# Mutating a minibinder against NrdH-redoxin

A cysteine, set in a loop just ahead of a helical proline and histidine, marks the binding site on NrdH-redoxin from a Thorarchaeota archaeon. All structures and outcomes here are computed predictions, and none has been checked by experiment.

Target sequence: MKATVYIAPQCPHAAKLIEFLAANGVEMEKKSILDGDNVVRELFEVSKQRAVPVAVIDGEVFVGFDRRVERRLKRKLEGTGSV

Starting minibinder, 83 residues: NSEEELSEEEEEFEELTQKQEREAYFNFTYYLHLSEKKGGKFSDEIKELKRTYDALMKTSSKKEKLRLSLKIGRIAERIARKQ

Backbone model:
Amino acid sequence: MKATVYIAPQCPHAAKLIEFLAANGVEMEKKSILDGDNVVRELFEVSKQRAVPVAVIDGEVFVGFDRRVERRLKRKLEGTGSV
Amino acid sequence: NSEEELSEEEEEFEELTQKQEREAYFNFTYYLHLSEKKGGKFSDEIKELKRTYDALMKTSSKKEKLRLSLKIGRIAERIARKQ
């Protein structure tokens, strides 16, 4: 299973999200908003906002990392990985 | 688990506040980097951006965090219009 993760250097919430995904065996392709305006445009098109971090897994978008996002991720990882 | 229960309204407010702070982080990081790549362009706006972001990181008031986050967005918009 692979996630696209949009970040920036030293992002306050990205460490928790990355640790969570790694602990669940999710492979990550990390894209920095500083790598180019195309990354910022891609982020906006996919999530309709420009805040980071953002994870995209099987077309589903996860913005930030709070209690609700963590619950959604757990449900997705259990359902997607099992099927 | 009888010790902690967040109302739906408190979770929504906390989620909104965190989104605004993540957007402020994006605007600070992106436009600081842009200024550096362009030889220090937008120096007045960058000084204001740095001052405002520093205040955001130092305050514990949710009301102030929201106000400062929105101010960072306005500074970023001014930079974007000049680009």
């Amino acid at each position: 299973m692979k996630a696209t993760v949009y970040i920036a250097p030293q992002c306050p919430h990205a460490a928790k999200l990355i640790e969570f995904l790694a602990a669940n065996g999710v492979e990550m392709e990390k894209k920095s908003i500083l790598d180019g305006d195309n990354v910022v445009r891609e982020l906006f098109e996919v999530s309709k906002q420009r805040a980071v971090p953002v994870a995209v897994i099987d077309g589903e978008v996860f913005v930030g990392f709070d209690r609700r996002v963590e619950r959604r991720l757990k449900r997705k990882l259990e359902g997607t990985g099992s099927v | 688990n009888s010790e902690e229960e967040l109302s739906e309204e408190e979770e929504e407010f906390e989620e909104l506040t965190q989104k605004q702070e993540r957007e402020a982080y994006f605007n600070f990081t992106y436009y600081l980097h842009l200024s550096e790549k362009k030889g220090g362009k937008f120096s007045d706006e960058i000084k204001e951006l740095k001052r405002t972001y520093d205040a955001l990181m130092k305050t514990s008031s949710k009301k102030e965090k929201l106000r400062l986050s929105l101010k960072i967005g306005r500074i970023a918009e001014r930079i974007a219009r000049k680009q």

The binder meets the target mainly through its first helix, where the mutations lie unless stated otherwise. Each step alters the parent sequence, meaning the best design so far.

## Step 1: F26V

Q: Binder F26 rests against target I33, V40 and R50. What would you expect F26V to do to binding, if anything?

A: Probably weaken it, the prediction says, so F26 stays. The variant cannot be placed reliably on the target. Valine may be too short to fill the space the ring occupies.

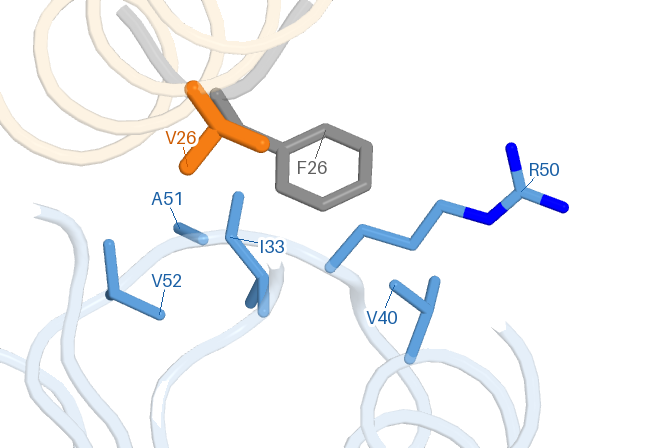
F26V with target I33, V40, R50, A51 and V52; the old side chain is gray, the new one orange and the target residues blue. These views use one predicted model apiece and draw its polar contacts as dashes; some don't hold up in repeat predictions, and the text doesn't count them.

## Step 2: Q18N

Q: Binder Q18 only grazes target D66. Is binding gained or reduced with Q18N?

A: Neither; predicted binding is about unchanged, and Q18 stays. The shorter amide still brushes D66, and binder Y25 loses its packing against target Q10 at no apparent cost.

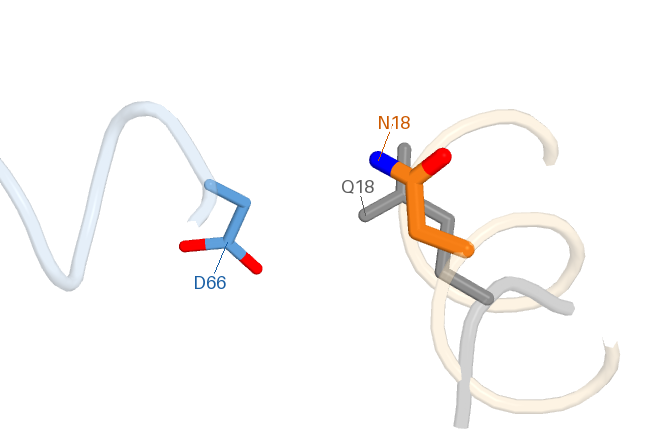
Q18N beside target D66.

## Step 3: F26Y

Q: F26Y adds a hydroxyl to the binder ring that meets target I33, V40 and R50. Tighter or looser binding?

A: Looser, as modelled, and the mutation is dropped. No dependable binding arrangement emerges. The hydroxyl may be crowded, or may lack a hydrogen-bond partner in this largely nonpolar patch.

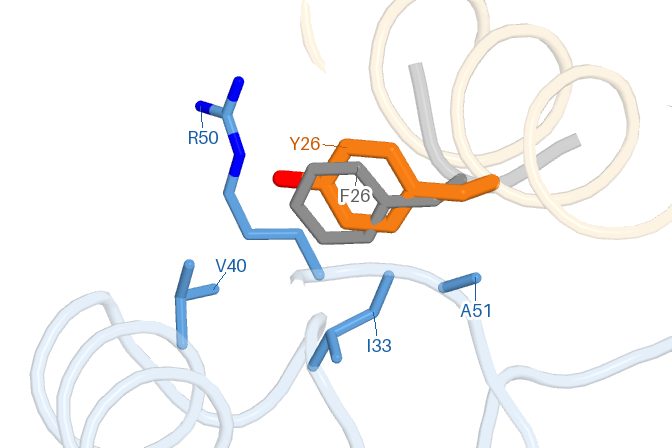
F26Y with target I33, V40, R50 and A51.

## Step 4: Q18K/R22S/F26D

Q: Binder Q18 skims target D66, R22 lies against target H13 and G64, and F26 contacts target I33, V40 and R50. Can Q18K/R22S/F26D be regarded as beneficial?

A: No, it is predicted to be highly detrimental and is discarded. There is no trustworthy model of the complex. A carboxylate among hydrophobic residues is a plausible cause, but the three mutations cannot be separated.

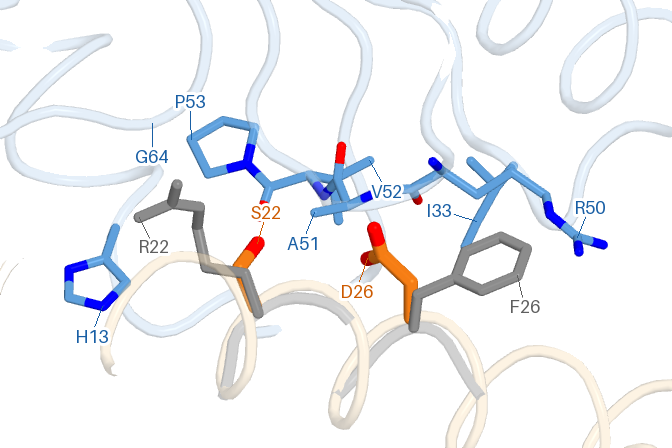
R22S and F26D laid onto the parent's pose, with target H13, I33, R50, V52 and G64.

## Step 5: R22Y

Q: Binder R22 leans on target H13 and G64. True or false: the R22Y variant binds less tightly than the parent sequence.

A: False; it is predicted to bind far more tightly and becomes the parent sequence. Y22 keeps both contacts, adds target V63, and hydrogen-bonds to target D66 and the backbone of F65. Its own backbone also bonds to that of target V52.

Nearby, binder F26 reaches target L43. Binder Y25 gains packing and a hydrogen bond with target H13, giving up its packing on A8 and Q10 and its bond to the P9 backbone. The gain may reflect this reseating of the helix as well as the new ring.

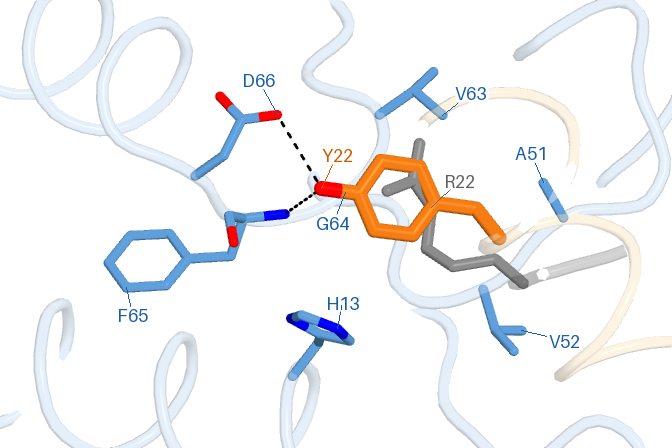
R22Y with target H13, V52, V63, G64, F65 and D66.

## Step 6: F26W

Q: Binder F26 now nestles among target I33, V40, L43, R50, A51 and V52. What would you expect from F26W?

A: Probably nothing; computed binding is similar, and F26 stays. Tryptophan keeps all these contacts except L43. Elsewhere, binder E4 gains a backbone hydrogen bond with target R67, and binder E11 a salt bridge with target R71. The pocket seems to accept a larger, mostly nonpolar aromatic group.

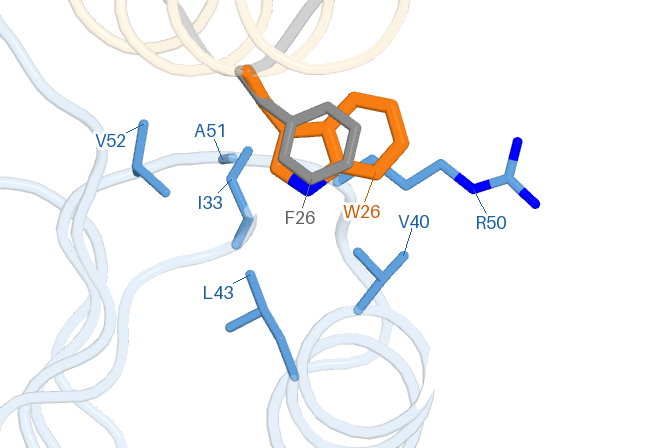
F26W with target I33, V40, L43, R50, A51 and V52.

## Step 7: Y22I/E23K/T29A

Q: Binder Y22 contacts target H13, V63 and G64 and hydrogen-bonds with V52, F65 and D66. Binder E23 grazes target Q49, R50 and A51, while T29 sits against target A8, P9, I33 and L34. Is binding gained or reduced with Y22I/E23K/T29A?

A: Gained, in the prediction, and all three mutations carry forward. I22 packs against target A51, V52 and G64, keeping only the backbone hydrogen bond to V52. K23 and A29 touch the same neighbours as before, but lightly. Binder Y25 gains contact with target P12 and loses its hydrogen bond to H13.

No single mutation can take the credit, though the tyrosine's side-chain hydrogen bonds at position 22 appear dispensable here.

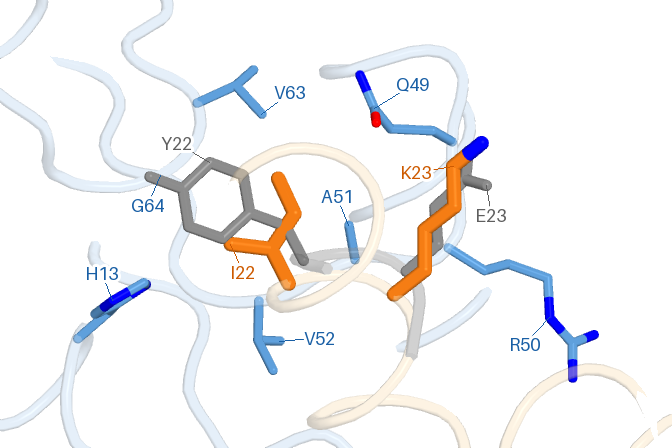
Y22I and E23K with target H13, Q49, R50, A51, V52, V63 and G64.

## Step 8: I22R

Q: Binder I22 covers target A51, V52 and G64. Tighter or looser binding after I22R restores the original residue?

A: Neither, really, as modelled, so I22 stays. Arginine keeps those contacts and the V52 backbone bond and adds target V63, while binder F28 meets target Q10. The starting arginine lacked that bond, which suggests that backbone placement now matters more than side-chain identity.

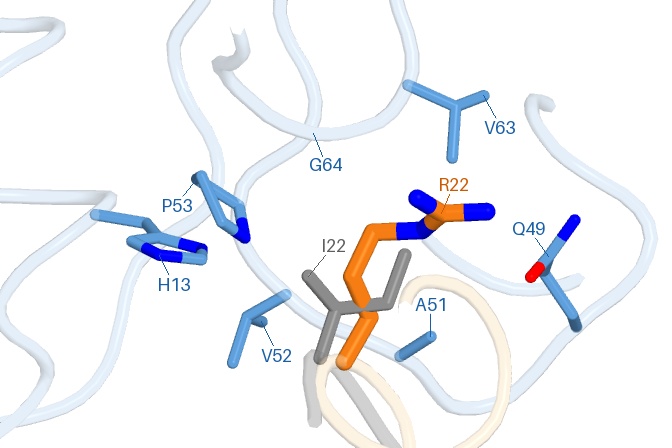
I22R with target A51, V52, V63 and G64.

## Step 9: F26H

Q: Binder F26 fills the pocket formed by target I33, V40, L43, R50, A51 and V52. Can F26H be regarded as beneficial?

A: No, the predicted effect is severely detrimental, and F26 is retained. The variant finds no convincing position on the target. Histidine is aromatic, but probably too small and polar for these surroundings.

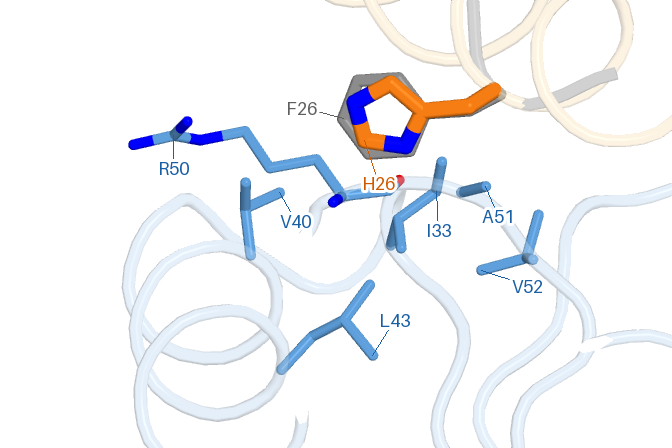
F26H with target I33, V40, L43, R50, A51 and V52.

## Step 10: Y31Q

Q: Binder Y31 makes only glancing contact with target R50. True or false: the Y31Q variant binds less tightly than the parent sequence.

A: True, it is predicted to bind much less tightly, so Y31 stays. Q31 has no consistent target contact. Binder Q18 gains packing with target F65, binder I22 with target V63, and binder E21 hydrogen-bonds to target H13. These contacts do not explain the loss; perhaps the tyrosine supports the binder's own fold.

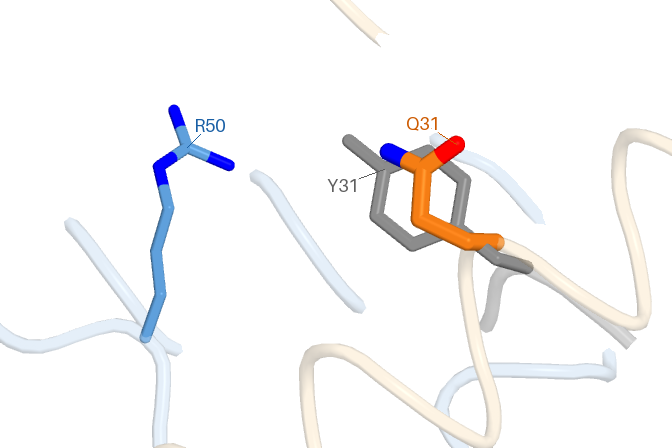
Y31Q beside target R50.

## Step 11: E36K

Q: Binder E36 has no regular partner on the target. What would you expect the charge reversal E36K to do?

A: Probably nothing; modelled binding is about the same, and E36 stays. Lysine likewise makes no lasting contact, which may explain the tolerance. Binder E15 stops packing against target R68 without evident penalty.

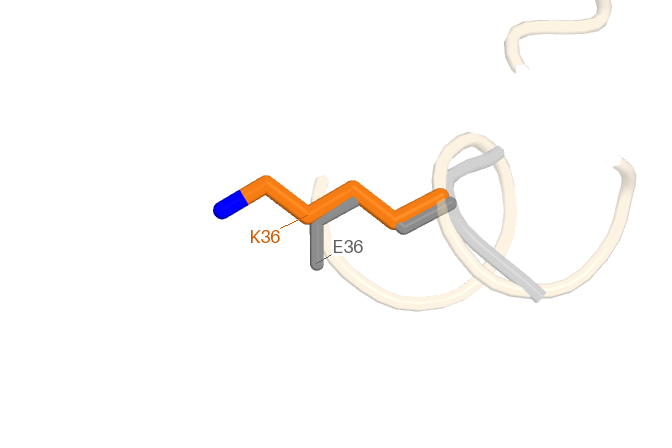
E36K, with no target residue near enough to draw.

## Step 12: E21L

Q: Binder E21 lies against target H13. Is binding gained or reduced with E21L?

A: Gained, according to the prediction, and L21 joins the parent sequence. Leucine only brushes H13, while binder F28 settles against target Q10. That contact also appeared in step 8 without benefit, so it is not a sufficient explanation. Leucine may stabilize the helix or avoid the cost of partly burying a charge.

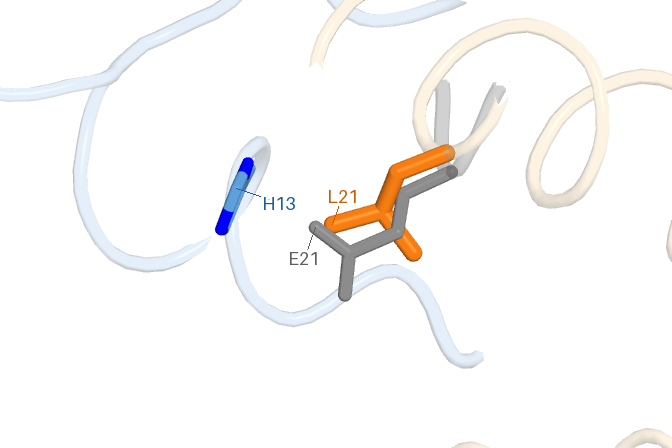
E21L beside target H13.

## Step 13: I22R

Q: With L21 next door, binder I22 still contacts target A51, V52 and G64. Tighter or looser binding after I22R in this setting?

A: Neither, really; predicted binding holds level, and I22 remains. Arginine trades packing on target V52 for V63 but preserves the backbone hydrogen bond to V52, again suggesting that either side chain suits the seated helix.

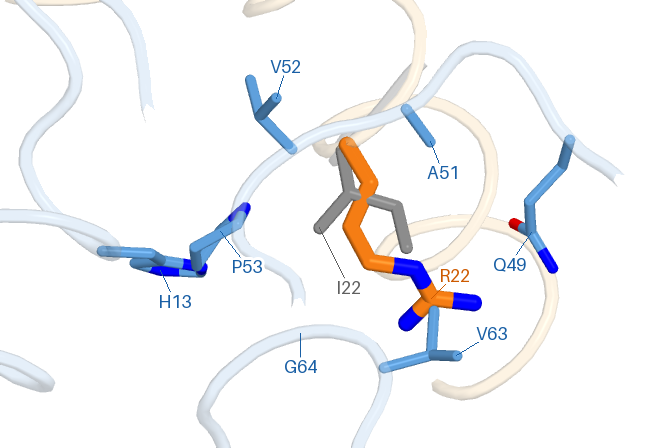
I22R with target A51, V52, V63 and G64.

## Step 14: F26I

Q: Binder F26 is surrounded by target I33, V40, L43, R50, A51 and V52. Can F26I be regarded as beneficial?

A: No, it is computed to be strongly detrimental and is dropped. No reliable bound arrangement is found. As with valine, hydrophobicity alone seems insufficient: a branched side chain lacks the reach and flat face of the ring.

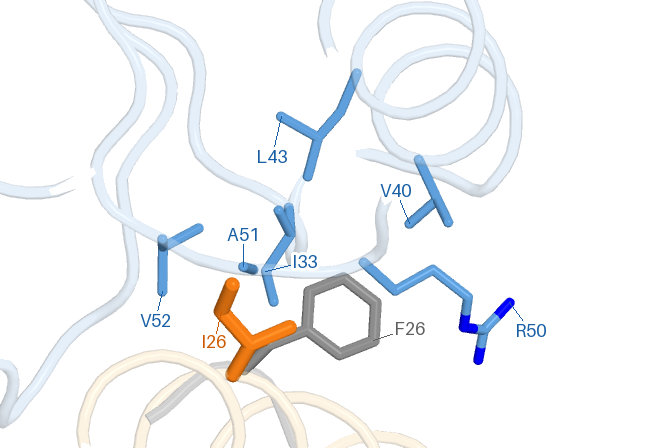
F26I laid onto the parent's pose, with target I33, V40, L43, R50, A51 and V52.

## Step 15: I22R/H33E/M57S

Q: Binder I22 meets target A51, V52 and G64, H33 meets target L34, and M57, on the second helix, meets target P12. True or false: I22R/H33E/M57S binds less tightly than the parent sequence.

A: True, and by a large predicted margin, so none is kept. R22 retains its position's contacts and adds target V63, and E33 still touches L34, but S57 loses P12. Since I22R alone is neutral, suspicion falls on H33E, M57S or the combination. Losing methionine's nonpolar contact with the proline is a plausible but unisolated cause.

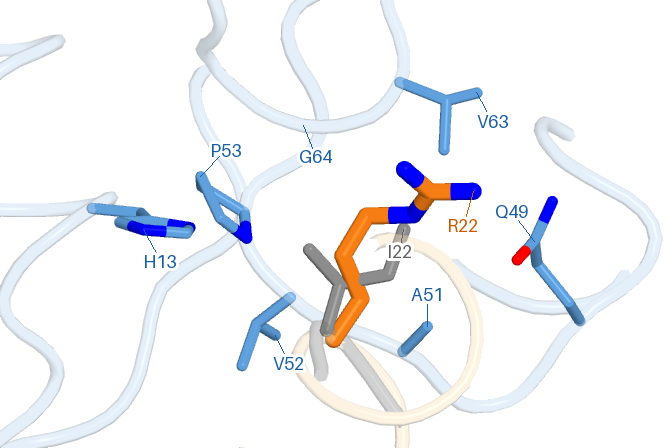
The I22R mutation of this variant, with target A51, V52, V63 and G64.

## Step 16: E4R

Q: Binder E4 sits in a loop with no persistent target contact. What would you expect E4R to do?

A: Probably nothing; predicted binding is roughly equal, and E4 stays. R4 also lacks a stable partner, likely because it lies outside the main interface. A new hydrogen bond between binder Q18 and target H13 brings no clear benefit.

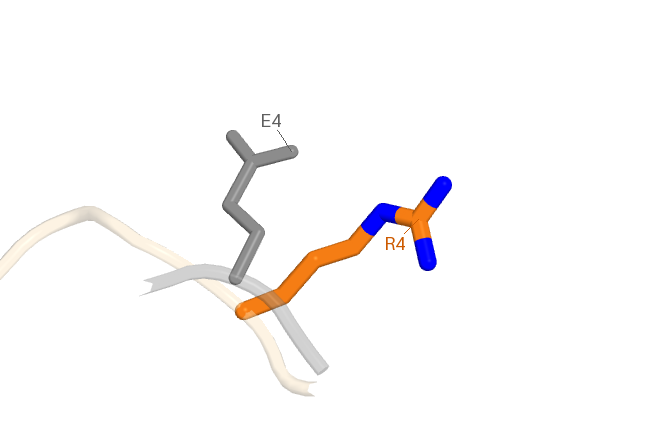
E4R, with no target residue near enough to draw.

## The resulting design

The best design comes from step 12 and carries E21L/R22I/E23K/T29A relative to the start. It is predicted to bind far better than the starting minibinder, with a confidently modelled interface.

Final sequence: NSEEELSEEEEEFEELTQKQLIKAYFNFAYYLHLSEKKGGKFSDEIKELKRTYDALMKTSSKKEKLRLSLKIGRIAERIARKQ

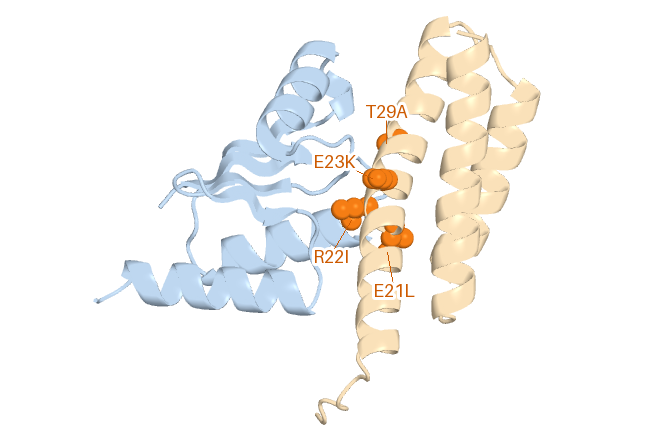
The final complex, with the target pale blue, the binder pale orange and side chains that differ from the start as orange spheres.

## What this target wants from a binder

The predictions favor a large, mostly nonpolar aromatic at binder position 26, in the pocket of target I33, V40, L43, R50, A51 and V52. Phenylalanine and tryptophan both serve. At position 22 they favor a backbone hydrogen bond to target V52, with packing near G64; tyrosine, isoleucine and arginine can each provide this in a suitable sequence. Leucine is preferred to glutamate at 21, while K23 and A29 are supported only as part of a group.

Around this core, binder Y25 covers target C11, P12 and H13, binder Y30 meets target V40, and binder E15 forms a salt bridge with target R68. Binder F28 and Y53 engage target Q10. None of these five positions was mutated, so their importance is inferred from the model alone.

The predictions argue against branched aliphatic residues, histidine or tyrosine at 26, against glutamine in place of Y31 despite its slight contact, and against changing H33 and M57 together to glutamate and serine.